Interviewer: The target is a PRC-barrel domain containing protein from Actinomycetes.

Target sequence: MGYRERRVEMIARAAAPYLEPGEQIRTGFMTVTGSGIITVPAETIVVTDRAVLVVGRDGAQRLPRDVRFGKPSGIYHKFELDRTYKVHRQWFKEVVAADEALGASSTDDGPAAGPAAGEH

Starting minibinder: QNLEKLSLSELIQYQKNNVPFDEEFEKEFESETAEAIAASGGEISDEELISFKKDFILFQIYMYLNYQ

Predicted structure:
């Protein structure tokens, strides 16, 4: 299993216990804690067609799917959910994909017909 | 042990000794590092760049050890 497959597997495993029937993962990314040192994932953010899941060691928090993470820049990106999170640049494409998926389900940004249409 | 306490060169050596070579990771590491430098407009300090590289490599090691 290669690096890209491991990223996908990590996101899928983090979300799996908390997905509702028919709920589809759109994207996901890991966060870093504190001063940017990574030891164990502090939280994994999983964006679905219905929710934003914040997956920690002891369970998950389900947040509304109306959050935009903001256009990332630099080497780390910060955003607010229930608290401040910080994301390493290696995940910026997934952060962008999350906001694009929200825009694709709404008519106020870009094309309405996107890859997010995988579910009846 | 405390991989985050290793120097960048020690961490690279650990990665080479303990994680199978992964062409996709190496491509992504190189391209994202180059983009980070460009996006900073040359303002990134040596310390910030070292930390950025270490975190990138630590993520690969973490994922290899936990998601086999």
């Amino acid at each position: 299993m290669g690096y890209r497959e491991r990223r996908v597997e990590m996101i899928a495993r983090a979300a799996a216990p908390y997905l509702e029937p028919g709920e589809q993962i759109r994207t996901g990314f890991m966060t870093v804690t504190g001063s940017g040192i990574i030891t164990v994932p502090a939280e994994t953010i999983v964006v679905t067609d219905r929710a934003v899941l914040v997956v920690g060691r002891d369970g998950a928090q389900r947040l509304p799917r109306d959050v935009r993470f903001g256009k990332p820049s630099g080497i780390y990106h910060k955003f607010e959910l229930d608290r401040t999170y910080k994301v390493h640049r290696q995940w910026f494409k997934e952060v962008v994909a999350a906001d694009e998926a929200l825009g694709a389900s709404s008519t106020d940004d870009g094309p309405a017909a996107g890859p997010a249409a995988g579910e009846h | 042990q405390n991989l985050e306490k290793l120097s960048l060169s020690e961490l690279i050596q650990y990665q080479k000794n303990n994680v199978p070579f992964d062409e996709e990771f190496e491509k992504e590491f190189e391209s994202e590092t180059a983009e980070a430098i460009a996006a900073s407009g040359g303002e990134i300090s040596d310390e910030e760049l070292i930390s950025f590289k270490k975190d990138f490599i630590l993520f690969q090691i973490y994922m290899y050890l936990n998601y086999q």

All structures here are modeled, so every effect on binding is a prediction, not a measurement.

What happens with glutamate in place of the binder's Ser31 and valine in place of Ala36?

Designer: The pair is predicted to be beneficial and becomes the running best. Both sit in helix 2. Ala36 only grazes the target's Ile75 and Arg89, whereas valine rests against Arg89, perhaps filling a gap. Position 31 makes no lasting contact either way. The binder's Glu48 also gains contact with target Ile75, and its Ser51 a hydrogen bond to target Tyr76. Neither change can be credited alone.

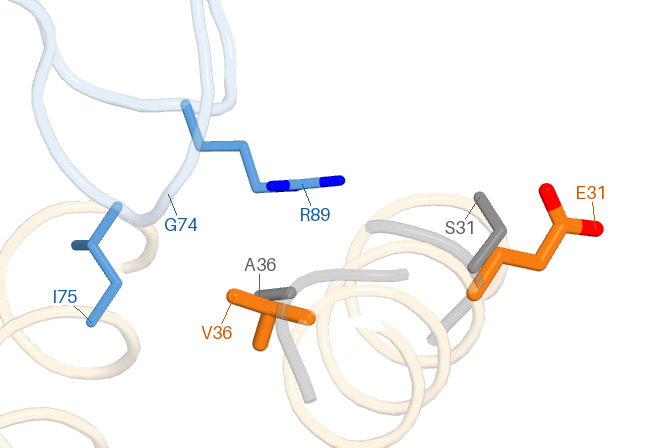
Valine in place of Ala36 and glutamate in place of Ser31, with old side chains gray, new ones orange, and target Gly74, Ile75 and Arg89 blue. The close-ups each come from a single predicted structure, whose polar contacts are dashed; the description keeps to bonds found in a majority of the models.

Interviewer: What about methionine in place of Phe25, asparagine in place of Ser51 and glutamate in place of Tyr62?

Designer: This mutant is predicted to be strongly deleterious. In the running best, Phe25 lies against target Tyr3, Ser51 bonds to target Tyr76, and Tyr62 covers target Met30 and Pro41. The mutant has no reliable bound arrangement, so I can only suspect the loss of aromatic rings and a charge beside nonpolar surface.

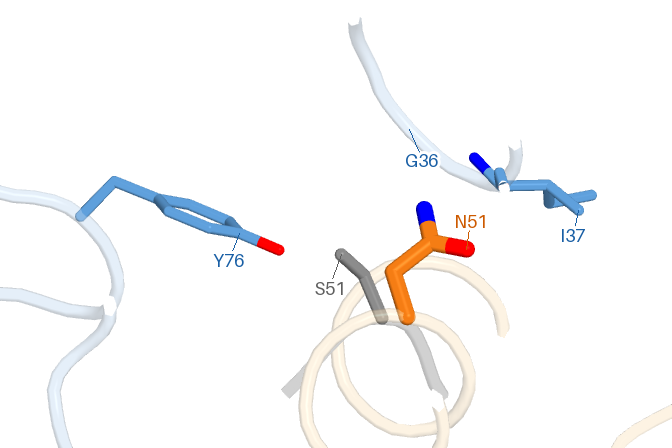
Asparagine in place of Ser51, near target Gly36, Ile37 and Tyr76.

Interviewer: And valine in place of Phe59?

Designer: That change alone is predicted to be strongly deleterious. From helix 3, the ring reaches the target's Met30, Val32 and Gln90, while valine keeps only Gln90. The binder's Tyr67 also loses its backbone hydrogen bond to target Arg6. Poorly compensated loss of nonpolar packing is a plausible cause.

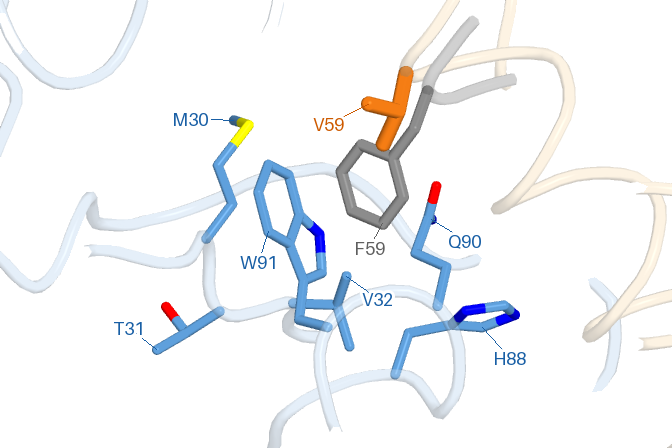
Valine in place of Phe59, with target Met30, Val32 and Gln90.

Interviewer: How about isoleucine in place of Glu48 and methionine in place of Leu58?

Designer: Together they are predicted to be strongly deleterious. Glu48, in helix 3, leans on target Ile75, but isoleucine hardly reaches it, and the binder's Ile44 loses that contact too. Position 58 has no persistent partner before or after. A more hydrophobic side chain doesn't guarantee better packing.

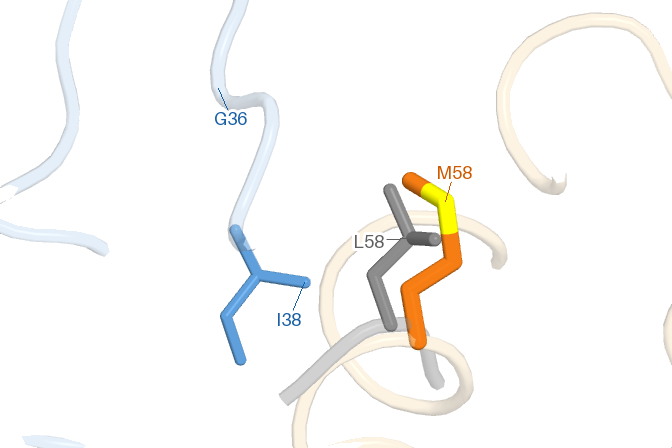
Methionine in place of Leu58, near target Gly36 and Ile38.

Interviewer: What of arginine in place of Asp22 with methionine in place of Phe59?

Designer: The prediction is strongly deleterious, with no dependable placement on the target. The loop residue Asp22 normally hydrogen-bonds to the backbone of target Tyr3. Arginine reverses its charge near an arginine-rich target helix, while methionine removes the ring lying on target Met30. Either could be responsible.

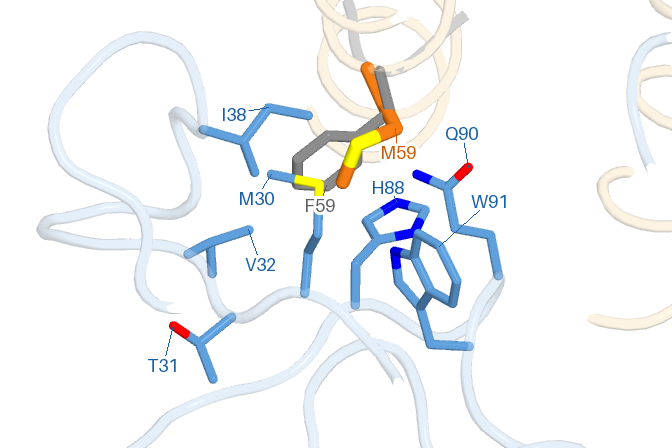
Methionine in place of Phe59, among target Met30, Val32, Gln90 and Trp91.

Interviewer: Take methionine in place of the binder's Gln1, histidine in place of Gln60 and isoleucine in place of Met63.

Designer: These are predicted to be beneficial, and all carry forward into the running best. Position 1 stays unengaged, and histidine keeps glutamine's contact with target Tyr3. Ile63 retains the target's Arg6, Arg7 and Met10 but gives up Tyr3, while the binder's Phe59 gains target Tyr3 and Arg7. Helix 3 may fit the target helix more snugly, though the individual contributions are unresolved.

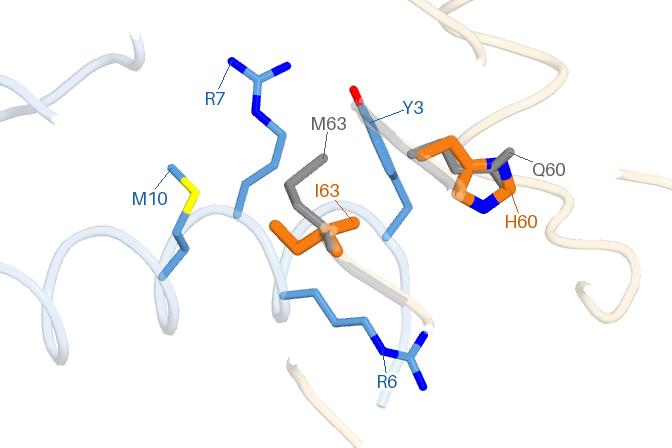
Isoleucine in place of Met63 and histidine in place of Gln60, with target Tyr3, Arg6, Arg7 and Met10.

Interviewer: And phenylalanine in place of Lys5 with threonine in place of Phe59?

Designer: This mutant is predicted to be neutral, so the running best stands. Threonine loses the target's Tyr3, Arg7, Met10 and Met30, but keeps Gln90 and Trp91 and adds a hydrogen bond to Gln90. Phe5 reaches target Ile38, where lysine had no stable contact. These gains may offset the missing ring; valine's side chain could offer no such bond.

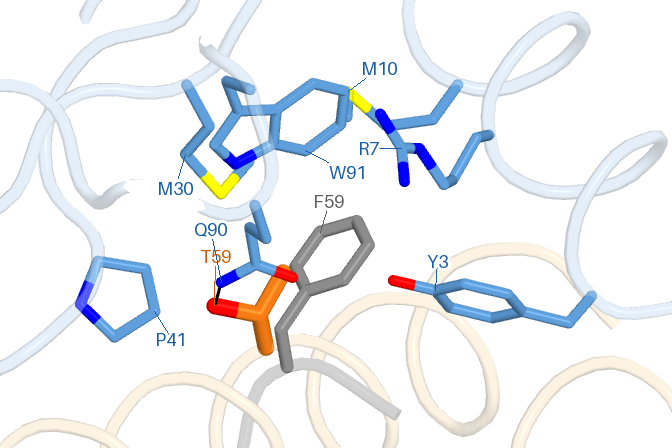
Threonine in place of Phe59, with target Tyr3, Met30, Gln90 and Trp91.

Interviewer: What about methionine in place of both Phe56 and Phe59?

Designer: That is predicted to be strongly deleterious. Position 56 keeps target Gln90 but loses His88. Met59 touches the target's Met30, Pro41, Gln90 and Trp91, yet no longer spans across to Tyr3, Arg7 and Met10. A flexible chain may bridge these surfaces less well than a flat ring.

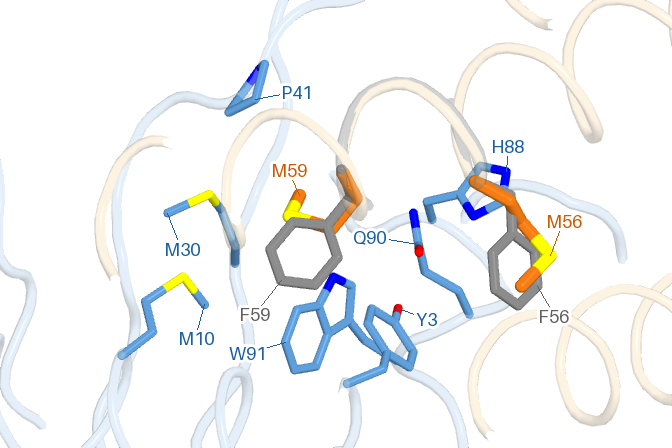
Methionine in place of Phe56 and Phe59, near target Met30, His88, Gln90 and Trp91.

Interviewer: How do arginine in place of the binder's Glu4 and valine in place of Asp22 fare?

Designer: They are predicted to be strongly deleterious. The arginine trades contact with target Ile38 for a hydrogen bond to the backbone of Thr39. Valine loses both the bond and the packing that Asp22 makes with target Tyr3, and the binder's Glu24 loses its bond to target Arg4. The grip on the start of that helix probably suffers.

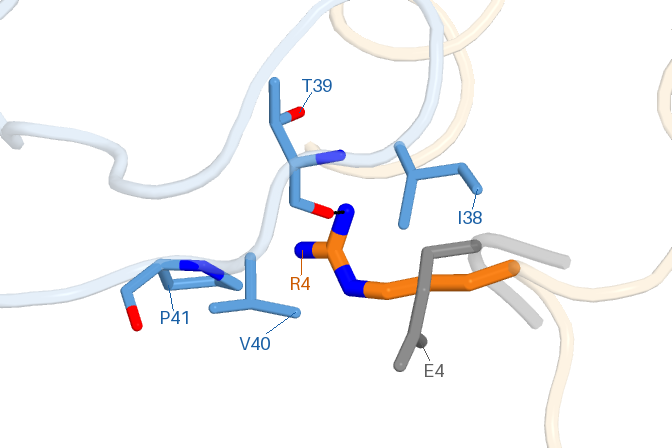
Arginine in place of Glu4, beside target Ile38, Thr39 and Val40.

Interviewer: And valine in place of Phe25 with glutamine in place of Glu48?

Designer: A strongly deleterious effect is predicted. Valine still touches target Tyr3 from helix 2, but the binder's Asp22 lets go of that residue, suggesting that the ring supports the neighboring loop. Glutamine also only brushes target Ile75, so the blame can't be assigned.

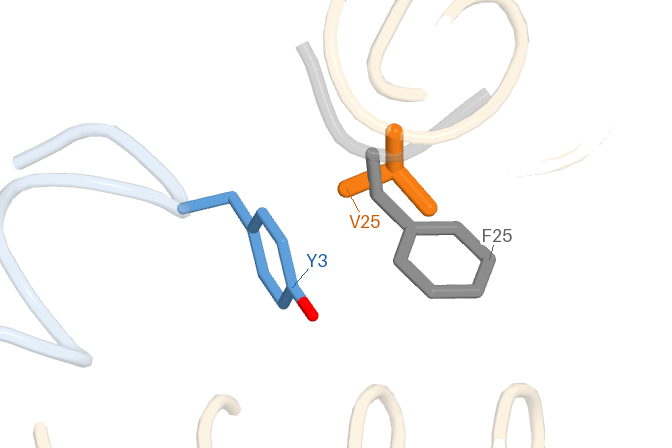
Valine in place of Phe25, beside target Tyr3.

Interviewer: What does tryptophan in place of Tyr67 do?

Designer: By itself it is predicted to be strongly deleterious. Tyr67, just beyond helix 3, lies along the target's Arg6, Glu9, Met10 and Arg13, with a backbone hydrogen bond to Arg6. Tryptophan picks up target Met1 but loses Met10, Arg13 and that bond. The binder's Phe59 also parts from the target helix, so the bulkier ring seems to disturb the wider fit.

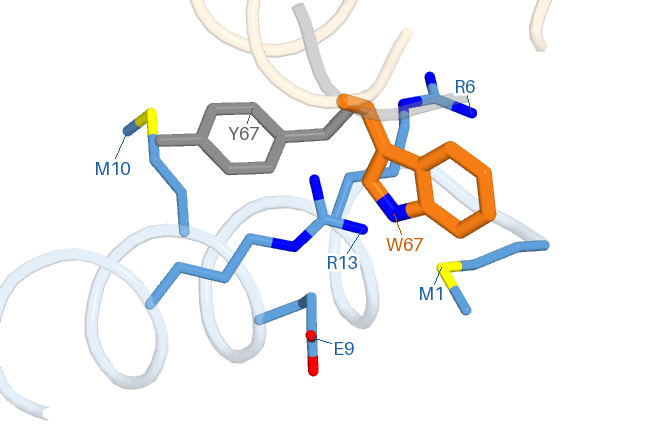
Tryptophan in place of Tyr67, with target Met1, Arg6, Glu9, Met10 and Arg13.

Interviewer: And isoleucine in place of the binder's Glu4?

Designer: It is predicted to be neutral and isn't kept. Either side chain in this loop contacts the target's Ile38 and Val40. Any hydrophobic gain may be canceled by losses elsewhere, including the bond from the binder's Lys54 to the backbone of target Ile37.

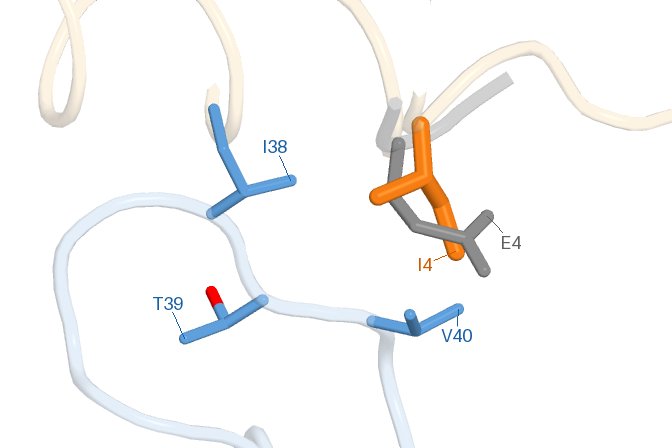
Isoleucine in place of Glu4, near target Ile38, Thr39 and Val40.

Interviewer: Consider valine in place of Phe52, asparagine in place of Asp55 and phenylalanine in place of Ile63.

Designer: The combination is predicted to be strongly deleterious, and no trustworthy complex emerges. All are in helix 3. Phe52 normally covers the target's Ile75, His88 and Arg89, Asp55 bonds to target Thr39 and Tyr76, and Ile63 nestles against the target helix. Lost packing, lost charge or crowding could each contribute.

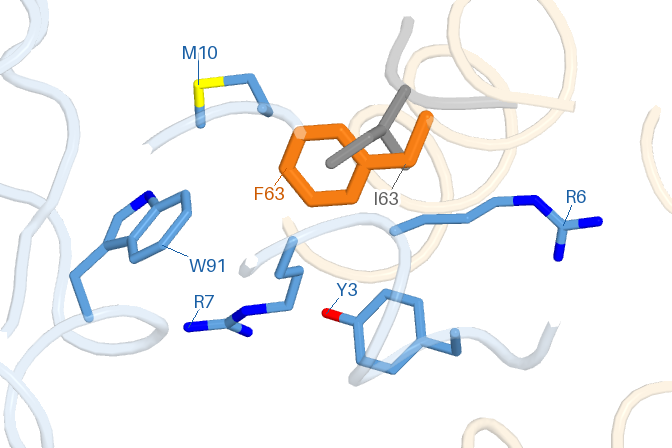
Phenylalanine in place of Ile63, among target Tyr3, Arg6, Arg7 and Met10.

Interviewer: What about methionine in place of Glu48 and valine in place of Leu49?

Designer: This pair is predicted to be deleterious. Methionine preserves the contact with target Ile75, and position 49 remains uninvolved, so the local contacts explain little. The cost may lie in the hydrogen bonds lost by the binder's Ser51 and Lys54.

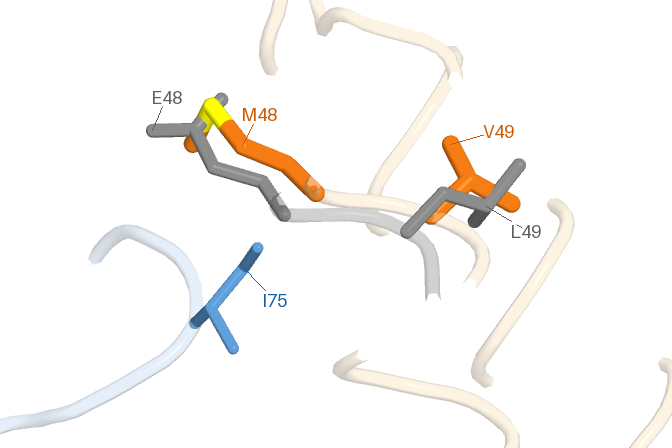
Methionine in place of Glu48 and valine in place of Leu49, with target Ile75.

Interviewer: And isoleucine in place of the binder's Val36?

Designer: The prediction is neutral, and valine stays. Isoleucine keeps target Arg89 and adds Gly74 and Ile75. There appears to be room for a larger side chain, but little reward for it.

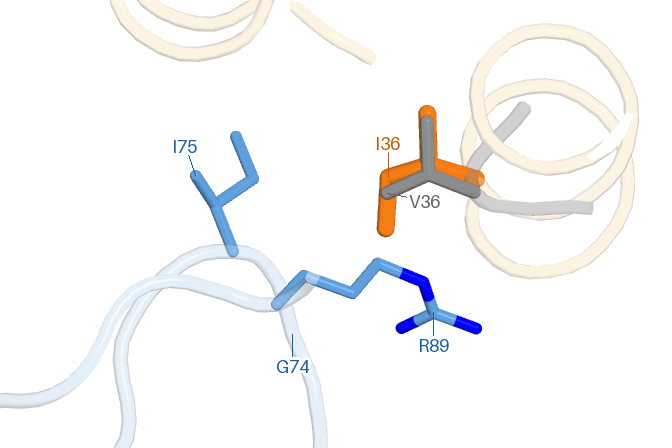
Isoleucine in place of Val36, beside target Gly74, Ile75 and Arg89.

Interviewer: How about threonine in place of the binder's Glu4 and glycine in place of Tyr67?

Designer: That mutant is predicted to be strongly deleterious. Threonine holds target Ile38 but loses Val40. Glycine gives up tyrosine's packing and backbone bond, leaving only a faint touch on target Arg13. Stripping the ring from the target helix is the likelier cause, though it isn't isolated here.

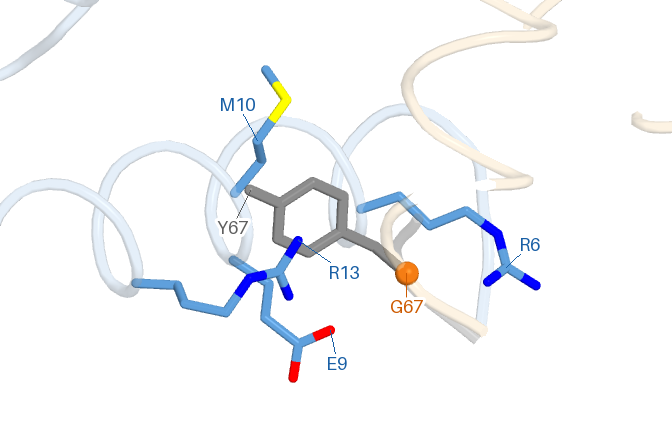
Glycine in place of Tyr67, with target Arg6, Glu9, Met10 and Arg13.

Interviewer: What does leucine in place of Phe56 do?

Designer: It is predicted to be beneficial and joins the running best. Leucine only skims the target's His88 and Gln90, where the ring sat firmly, and the binder's Glu4 and Ile44 lose some packing. However, its Asp55 gains a hydrogen bond to target His88, Phe59 reaches target Ile38, and Glu28 meets target Tyr3. The smaller side chain may let its neighbors settle better.

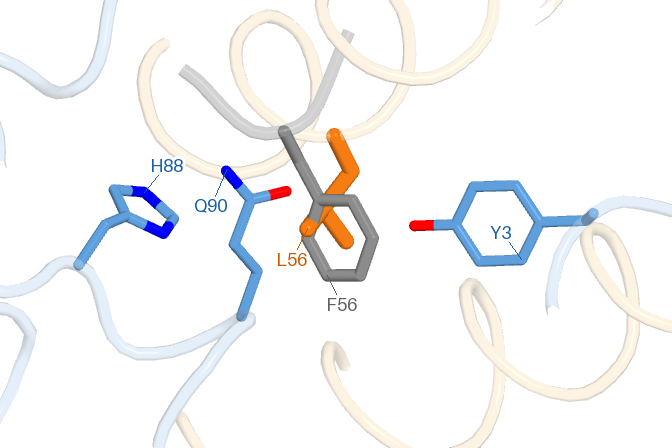
Leucine in place of Phe56, near target Tyr3, His88 and Gln90.

Interviewer: And methionine in place of Glu24, leucine in place of Asp55 and tryptophan in place of Tyr67?

Designer: Together they are predicted to be strongly deleterious. Methionine forfeits hydrogen bonds to the backbone of target Tyr3 and Arg4. Leu55 contacts the target's Thr39, Tyr76 and His88 and makes a backbone bond to Gln90, but loses the bond to His88. Tryptophan again abandons target Met10, as does the binder's Phe59. It was harmful alone, so the cost of removing the acids is uncertain.

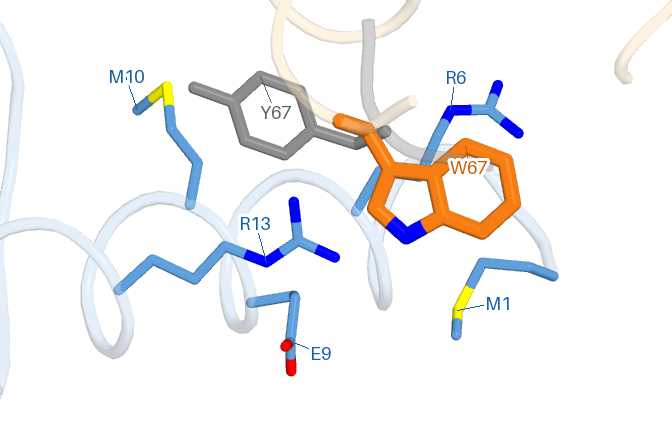
Tryptophan in place of Tyr67, near target Met1, Arg6, Glu9 and Arg13.

Interviewer: Which design comes out best overall?

Designer: The one carrying Glu31, Val36, Met1, His60, Ile63 and Leu56. Relative to the start, that set is predicted to be strongly beneficial, with a confidently modeled interface.

Final sequence: MNLEKLSLSELIQYQKNNVPFDEEFEKEFEEETAEVIAASGGEISDEELISFKKDLILFHIYIYLNYQ

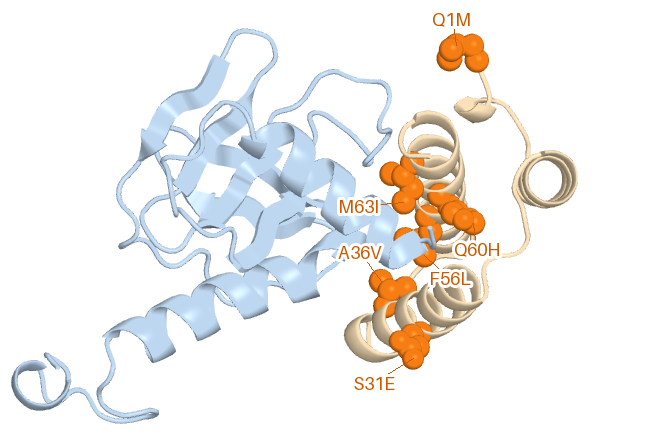
The final complex, with the target pale blue, the binder pale orange, and side chains that differ from the start as orange spheres.

Interviewer: So what does this target want from a binder?

Designer: The predictions favor a well-fitted nonpolar face along helix 3 and just beyond. Phenylalanine at 59 bridges the target's Tyr3, Arg7 and Met10 to its Met30, Gln90 and Trp91. Isoleucine at 63 and tyrosine at 67 follow the target helix, phenylalanine at 52 covers target His88 and Arg89, and leucine is preferred to a ring at 56.

Around that core, they favor acidic binder residues: Asp22 and Glu24 bonding to the backbone at the start of the target helix, Asp55 bonding to target His88, and Glu31 and Glu32 forming salt bridges with target Lys93 and Arg89. The binder's Phe25 sits against target Tyr3, and either valine or isoleucine suits position 36.

They disfavor tryptophan at 67 and shrinking 59 without compensation. Less certainly, since the changes come in combinations, they disfavor replacing Asp22 or Glu48, or removing the ring at 67. Added bulk or hydrophobicity is no assurance of better predicted binding, so judge each side chain also by what its neighbors gain or lose.